Side-chain changes in a minibinder against a SiaC family protein

The target is a SiaC family regulatory phosphoprotein domain-containing protein from Bacteroidota, or possibly one domain of it: MKSYSVNGTLVSPAVDFNIETRVLEISGYSRPENVRDFYFPLIQWLDDLNVFLVNNRSLNVSIEPFTFKFKFIYFNSSSAKFIYDIIIMLNNFQKDGFPMKIYWYYDADDDELREAGEELSDMANVPFFYVESKRE

The starting design is a 94-residue minibinder: QLRPLTPAEQRLLDMQMELAEAFLKRRNGDDDDEDEEEEALFEYRFWMRVKIRRNAEKINNMTDEEVAAYAQSPEMQATMEKFLSGEEGFRKFR

This is the structural model for those sequences.
């Protein structure tokens, strides 16, 4: 199973899904022209990871947790549905016995981004760790 | 540790989601792509939950009758219809 990466643009997130470090990250701006085309490969990769972990459960694979980091600067309402779907998939990893820590990053001066994360967490019934980023 | 919606807030949300579903059915008819309708309703629910919390003081000072009237007010109807017709209803999530 291979790591997955996508360079960010002014309208689409950067993605860095690293199998070796077990750190999965999505960052930047999310207002892609075709939101399904952007997010479906990410969703497929996460599904493939779950299948891989299930198939290798008996091979003494490390039980170190994965971490998933939501480091958005901005996302639009159409992205919110796919972000929610990702959150549900991460919860399913936990239910399948694969530890998954979920972090929601927000800038200290961006109450709306923090509120959006809290709302998605509540709608999904999946808790996050919240990480405040300091202004530079 | 988002607080639960109050009964008044939940009532407003429920009424808005019923009106939103009815609006989509009238506009699109029986031939709708269920995936597109589901996505639109999710987006509206997400946006409405945020909006309701930002207006919590106003909403929580309403009686049941006032909540029902507010849910059906011309302002709320216009906002809902603009959002569901593809206009951006919540710019901060663009």
């Amino acid at each position: 199973m291979k790591s997955y990466s996508v360079n960010g643009t002014l309208v689409s997130p950067a993605v860095d899904f690293n199998i070796e470090t077990r750190v999965l990250e999505i960052s930047g701006y999310s207002r892609p022209e075709n939101v399904r085309d952007f997010y479906f490969p990410l969703i497929q990769w996460l599904d493939d990871l779950n299948v891989f972990l299930v198939n290798n459960r008996s091979l003494n694979v490390s039980i170190e947790p994965f971490t998933f980091k939501f480091k958005f600067i901005y996302f639009n309402s159409s992205s919110a549905k796919f972000i929610y779907d990702i959150i549900i998939m991460l919860n399913n990893f936990q239910k399948d016995g694969f530890p998954m820590k979920i972090y929601w990053y927000y800038d200290a001066d961006d109450d709306e981004l923090r509120e959006a994360g809290e709302e998605l967490s509540d709608m999904a019934n999946v808790p996050f760790f919240y990480v405040e980023s300091k202004r530079e | 540790q988002l607080r639960p919606l109050t009964p008044a807030e939940q009532r407003l949300l429920d009424m808005q989601m019923e009106l939103a579903e009815a609006f989509l059915k009238r506009r699109n008819g029986d031939d709708d792509d269920e995936d597109e309708e589901e996505e639109a309703l999710f987006e509206y629910r997400f946006w409405m939950r945020v909006k309701i919390r930002r207006n919590a003081e106003k909403i929580n000072n309403m009686t049941d009758e006032e909540v029902a009237a507010y849910a059906q007010s011309p302002e709320m109807q216009a906002t809902m219809e603009k959002f569901l017709s593809g206009e951006e209803g919540f710019r901060k999530f663009r």

The site has a hydrophobic patch formed by target F75, A80, Y84, A116, L120 and M123. Beside it lie the target's I73–N76 loop and an acid-rich stretch from D107 to D122. The binder lays its second helix across the patch, with further contacts from loops at both ends of its chain. All structures and binding effects here are computed, and none is measured.

Each mutant is built on, and compared with, the best design so far, called the parent sequence. Mutations always refer to the binder.

1. What does F42L do in helix 2, where the phenylalanine rests against target A80, K81, Y84 and M123? The mutant is predicted to bind far worse and is dropped. It cannot be placed reliably on the target, so its contacts are unknown. Leucine may be unable to cover the surface that the flat ring spans.

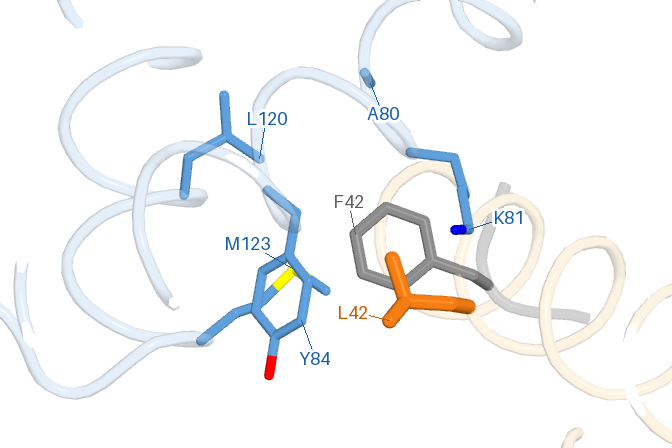
F42L with target A80, K81, Y84, L120 and M123; close-ups show the old side chain in gray, the new one in orange and target residues in blue. Only one of the repeated predictions is pictured each time, with dashes for its possible hydrogen bonds; some don't hold up in repeat predictions, and the text doesn't count them.

2. How does F93E fare, replacing a ring in the C-terminal loop that lies on target F75 and A116? Predicted affinity is higher, and this becomes the parent sequence. E93 makes no lasting contact, but binder F90 now meets target F75 and S77, with a backbone hydrogen bond to the latter. Removing one ring probably lets the loop settle with another on the patch.

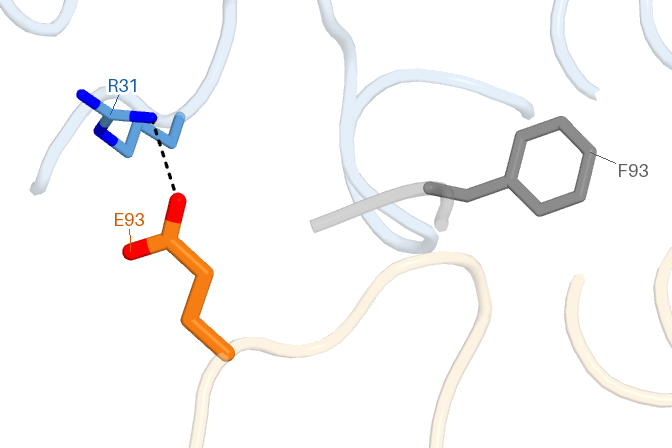
F93E near target R31, with the old binder superimposed on the new pose.

3. What follows from F46L, at a helix 2 position touching target F75, A80, A116, E119, L120 and M123? The mutation is predicted to be deleterious and is not kept. Leucine reaches only E119, L120 and M123, and the binder's loop loses backbone hydrogen bonds to target Y74 and S77. In this sequence context, the smaller side chain seems to leave part of the patch uncovered.

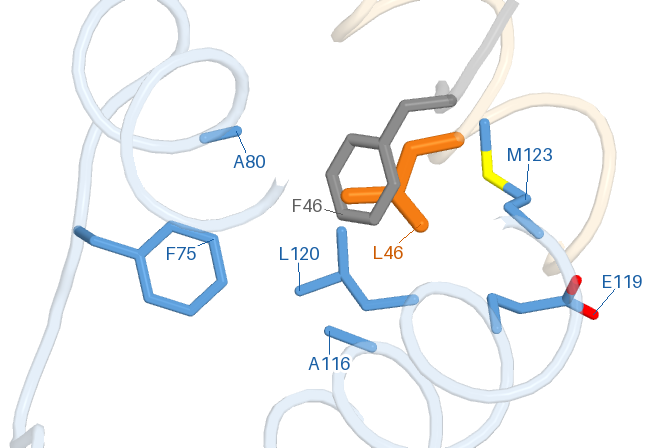
F46L among target F75, A80, A116, E119, L120 and M123.

4. What about R54K+F83H, where R54 in helix 2 forms salt bridges with target E112 and E115, and F83 in helix 4 grazes target S77? The pair is predicted to bind worse, so the parent sequence stands. K54 bridges only to E115, while H83 stays marginal. Arginine's broad charged group may span two carboxylates more easily, although the mutations are not tested separately.

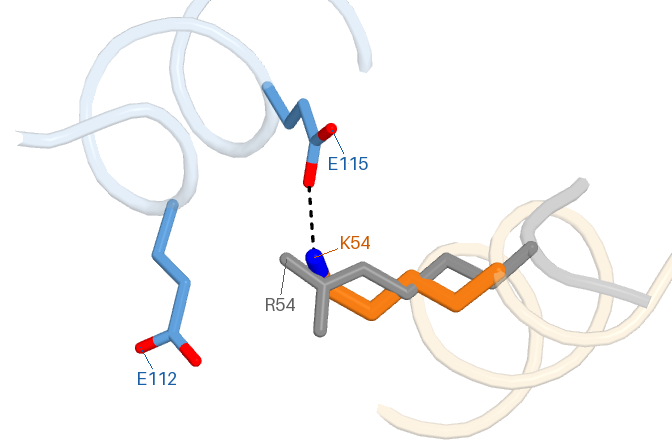
R54K beside target E112 and E115.

5. What happens with R91G, whose loop arginine pairs with target D110 and E112 and holds target Y74 through packing and a backbone hydrogen bond? It is predicted to be beneficial and is carried forward. Glycine only brushes target I73, Y74 and D110, but binder K51 gains a salt bridge to E112, and binder L2 a backbone hydrogen bond to D122. A few packing contacts disappear elsewhere. A more flexible loop may let the whole binder seat differently.

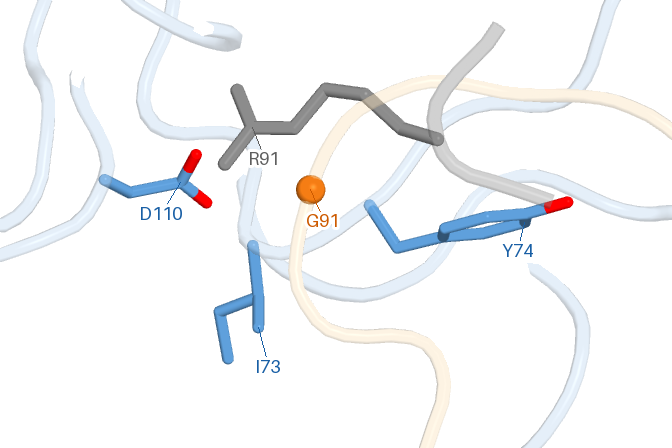
R91G with target I73, Y74 and D110, the old binder overlaid on the new pose.

6. How does G86I affect the loop, where the glycine lightly touches target S77? Predicted affinity is lower, and glycine stays. Isoleucine finds no stable partner. Nearby loop residues gain hydrogen bonds, while binder L2 loses its bond to target D122 and binder R54 stops packing against target E112. A branched side chain may restrict the backbone without adding useful contact.

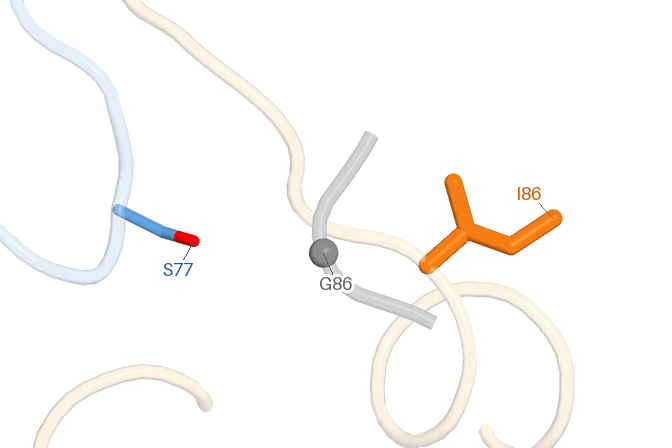
G86I next to target S77.

7. What is the effect of G89W, at a loop glycine that skims target Y74, F75, N76 and S77? It is predicted to be strongly deleterious and is set aside. Tryptophan lies against Y74 and N76, but binder K92 loses its salt bridge to target D107, and binder E93 its backbone hydrogen bond to target R31. The bulky ring probably displaces the rest of the loop.

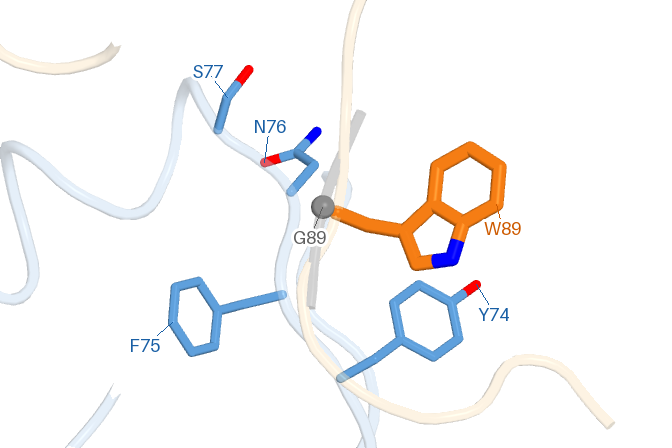
G89W alongside target Y74, F75, N76 and S77.

8. How does V50N+F90L compare? V50 in helix 2 touches target E119, while F90 in the loop contacts target F75, E112 and A116 and bonds backbone to backbone with F75. Predicted affinity is far lower, and neither mutation is kept. The modelled placement is too uncertain to give contacts. Losing the ring or adding a polar group could each weaken hydrophobic packing.

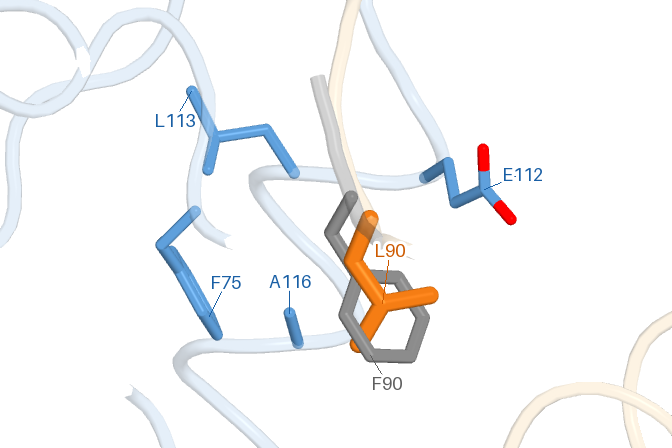
F90L with target F75, E112, L113 and A116.

9. What comes of L24V+K92E? L24 in helix 1 has no regular target contact, whereas K92 in the loop pairs with target D107 and D109, sits near R135 and shares a backbone hydrogen bond with I73. The mutant is predicted to bind worse, leaving the parent sequence unchanged. V24 stays off the interface. E92 keeps the I73 bond and gains a salt bridge to R135 and a backbone bond to D110, but puts negative charge beside D107. That repulsion plausibly outweighs the gains, though L24V may contribute.

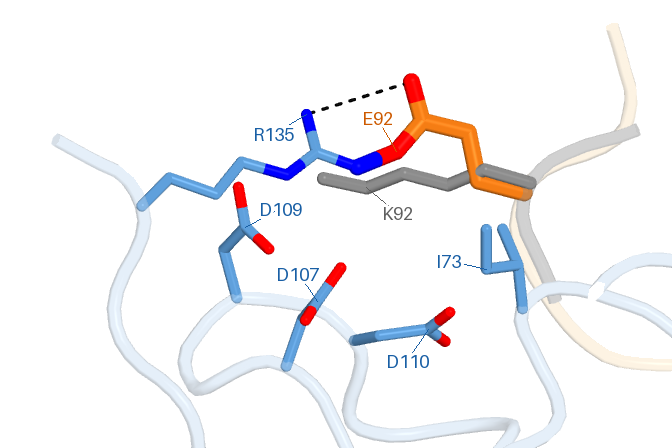
K92E among target I73, D107, D109, D110 and R135.

10. What does L2N+F42E+R49L do? In the N-terminal loop, L2 lies along target E118, E119 and D122; F42 covers target K81, Y84 and M123; and R49 in helix 2 touches M123 and bridges to E119 and D122. The combination is predicted to be highly deleterious and is discarded. N2 and L49 merely graze M123, E42 holds no contact, and binder F46 shifts toward target K81 and Y84. Lost packing and lost charge pairing probably both matter.

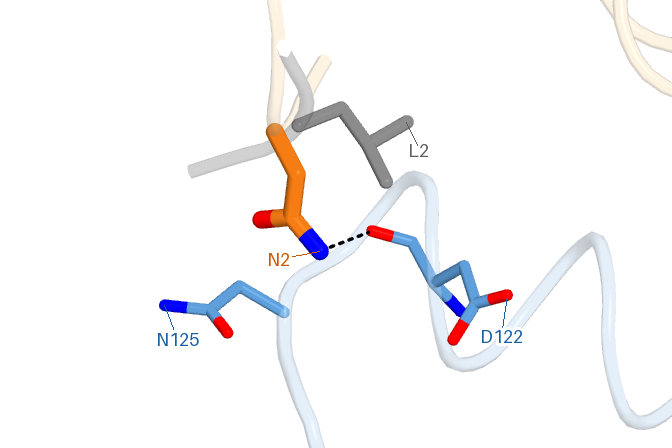
L2N near target D122 and N125, with the old binder laid over the new pose.

11. How does E43A+E88G fare, when E43 in helix 2 leans on target S77 and E88 in the loop bonds to its backbone? The mutant is predicted to bind better and becomes the parent sequence. Both S77 contacts survive, binder E39 gains packing against target K81 and F82, and binder F42 regains target A80. Trimming the acidic side chains may allow a closer fit to an acidic target, but neither mutation can be credited alone.

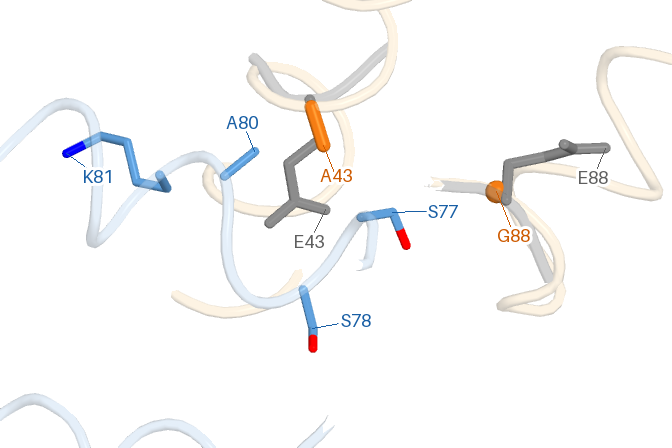
E43A and E88G with target S77, S78, A80 and K81.

12. What results from L2D+K92Y, which replaces the leucine on target E118, E119 and D122 and the lysine paired with target D107 and D109? Predicted affinity is much lower, so the parent sequence remains. D2 brings a like charge close to D122. Y92 keeps the backbone bond to target I73 and packs and hydrogen-bonds with D109 and D110, but forms no salt bridges. Both mutations appear to worsen the charge match.

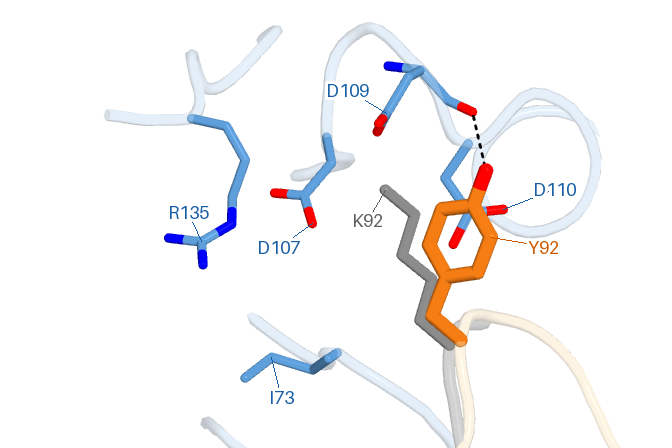
K92Y beside target I73, D107, D109, D110 and R135.

13. And R49Y+V50A+K92D, where R49 pairs with target E119 and D122, V50 touches E119, and K92 pairs with target D107 and D109? This mutant is predicted to bind far worse and goes no further. Y49 only rests on E119, A50 scarcely reaches the target, and D92 is left with backbone bonds to I73 and D110. Losing two positive charges from an acidic site is a likely cause, though the individual effects are unresolved.

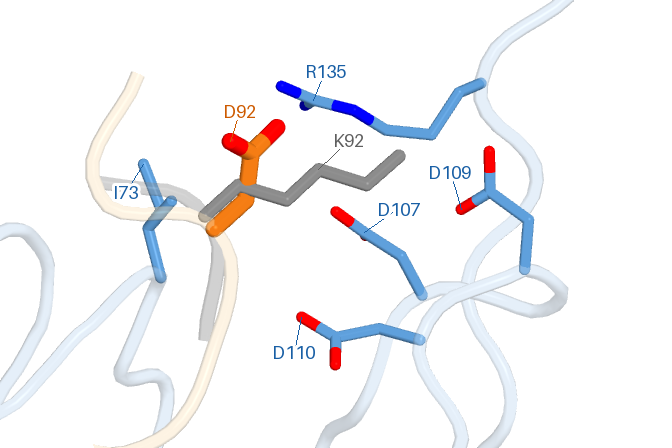
K92D with target I73, D107, D109, D110 and R135.

14. What does D35Q+E39Y+V50K change along helix 2? D35 brushes target R36, E39 bridges to R36 and touches target K81 and F82, and V50 meets target E119. The set is predicted to be neutral and is not adopted. Q35 remains peripheral, Y39 trades the salt bridge for a hydrogen bond to target D85, and K50 stretches over E115, A116 and E119. Binder R54 and F90 lose some packing, which may offset the gains.

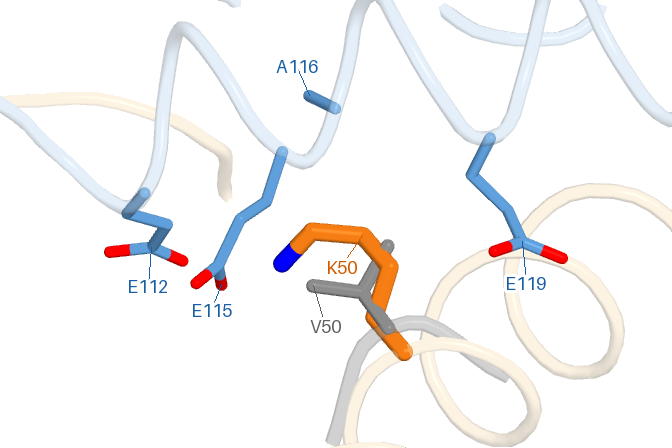
V50K near target E112, E115, A116 and E119.

15. How does E39Q+R54S+E93Y perform, given that E39 pairs with target R36, R54 pairs with target E115, and E93 now rests on target Y74? Predicted affinity is about the same, and the parent sequence is retained. Q39 keeps its packing without the salt bridge, S54 hydrogen-bonds to E115, and Y93 packs and hydrogen-bonds with target D109 and R135. These new bonds may compensate for the lost ion pairs.

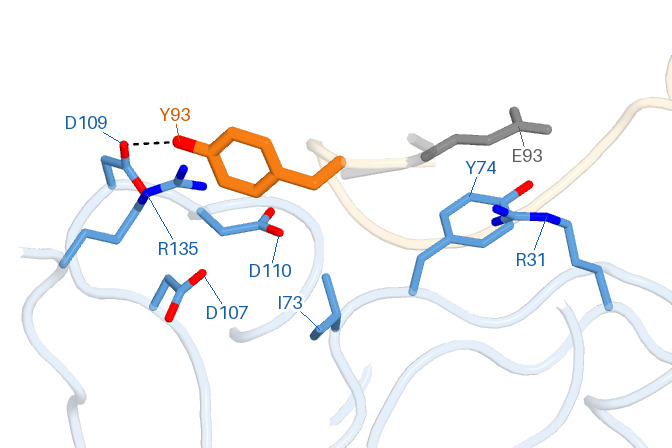
E93Y with target R31, I73, Y74, D107, D109, D110 and R135.

16. What happens with F42I, at the ring covering target A80, K81, Y84 and M123? The mutation is predicted to be severely deleterious, and phenylalanine stays. Isoleucine touches only K81, and binder E39 loses contact with target F82. Together with F42L, this suggests that the position needs the ring's size and shape as well as its hydrophobicity.

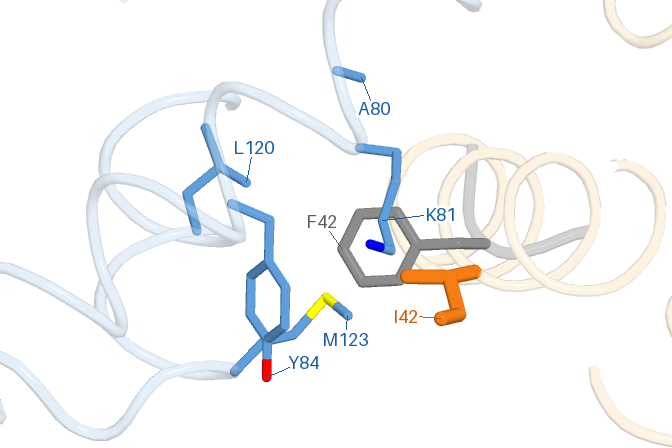
F42I among target A80, K81, Y84, L120 and M123.

17. What does E93L do to a loop position lying against target Y74? Predicted affinity is essentially unchanged, so glutamate remains. Leucine contacts target Y29, R31 and Y74, to no net benefit. The earlier gain from F93E therefore probably owes more to removing the phenylalanine than to adding a charge.

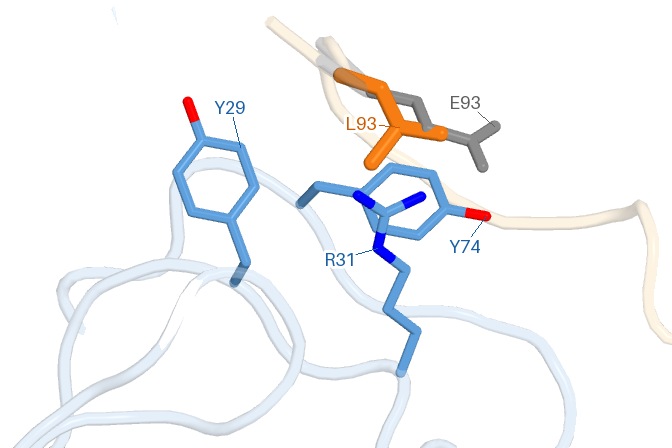
E93L beside target Y29, R31 and Y74.

18. How does F46L+W47T+F83V compare? F46 spans target F75, A80, A116, E119, L120 and M123, its neighbour W47 has no persistent contact, and F83 leans on target S77. The combination is predicted to be beneficial and becomes the parent sequence. L46 touches F75, E119 and L120, T47 stays free of the target, and V83 grazes S77. Binder E38 gains a salt bridge to target K81, and binder F42 reaches L120. Since F46L alone is predicted to be deleterious in an earlier background, the accompanying or intervening mutations may help the helix settle around leucine.

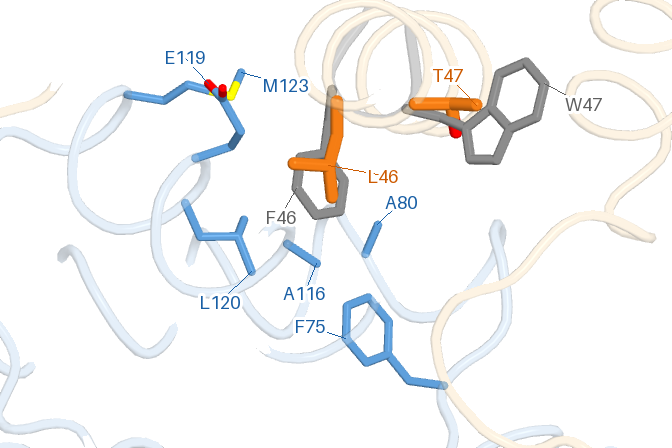
F46L and W47T with target F75, A80, A116, E119, L120 and M123.

19. What is the effect of E18R, a charge reversal at a helix 1 position with no regular target contact? It is predicted to be neutral and is not taken up. Arginine also stays clear of the target, which probably explains the result. Binder L46 gains contact with target M123, and binder G91 a backbone bond to target E112, with no evident link to the mutation.

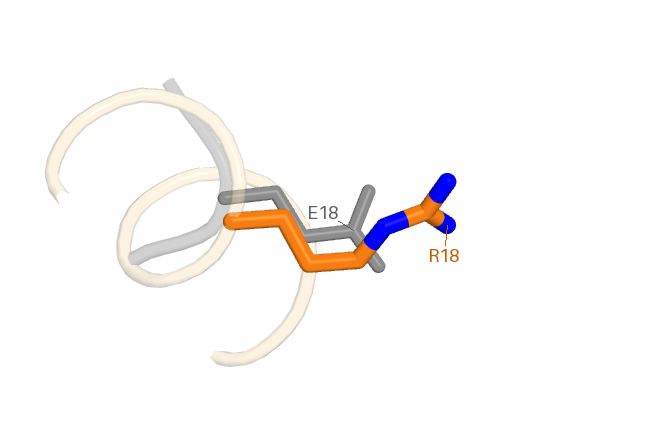
E18R, with no target residue near enough to draw.

The best design is mutant 18, which carries E43A+F46L+W47T+F83V+E88G+R91G+F93E. It is predicted to bind far better than the start, and its interface is modelled with confidence.

Its sequence is: QLRPLTPAEQRLLDMQMELAEAFLKRRNGDDDDEDEEEEALFAYRLTMRVKIRRNAEKINNMTDEEVAAYAQSPEMQATMEKVLSGEGGFGKER

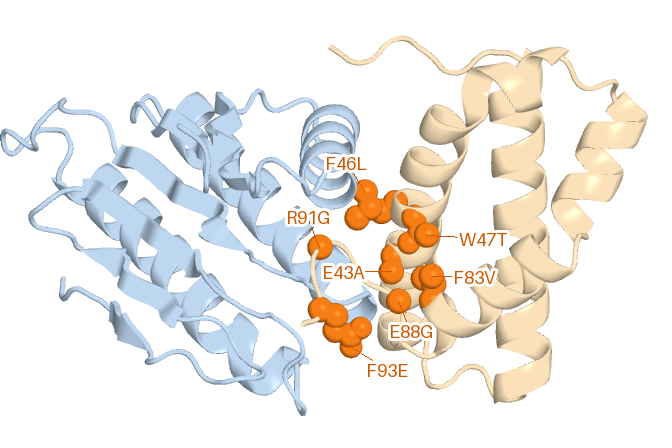
The final complex, with the target in pale blue, the binder in pale orange and side chains that differ from the start as orange spheres.

Against this target, the predictions favor a hydrophobic centre anchored by phenylalanine at binder position 42, covering target A80, K81, Y84, L120 and M123. Binder position 46 suits phenylalanine or, in some contexts, leucine. Binder F90 on target F75 and binder L2 along target E118–D122 also appear worth keeping, although they are changed only in combinations.

Around that centre, the predictions favor complementary charge: binder R49 and R53 facing the target's E119–D122 stretch, binder K92 facing target D107 and D109, and binder E38 facing target K81. Binder positions 39, 50, 54 and 93 accept some alternatives. The C-terminal loop does best with glycines at 86, 88, 89 and 91, which probably help its backbone bond to target I73, F75 and S77. The changes to avoid are aliphatic or acidic replacements at 42, bulky side chains at 86 or 89, and negative charge at 2 or 92, where it faces the target's own acids.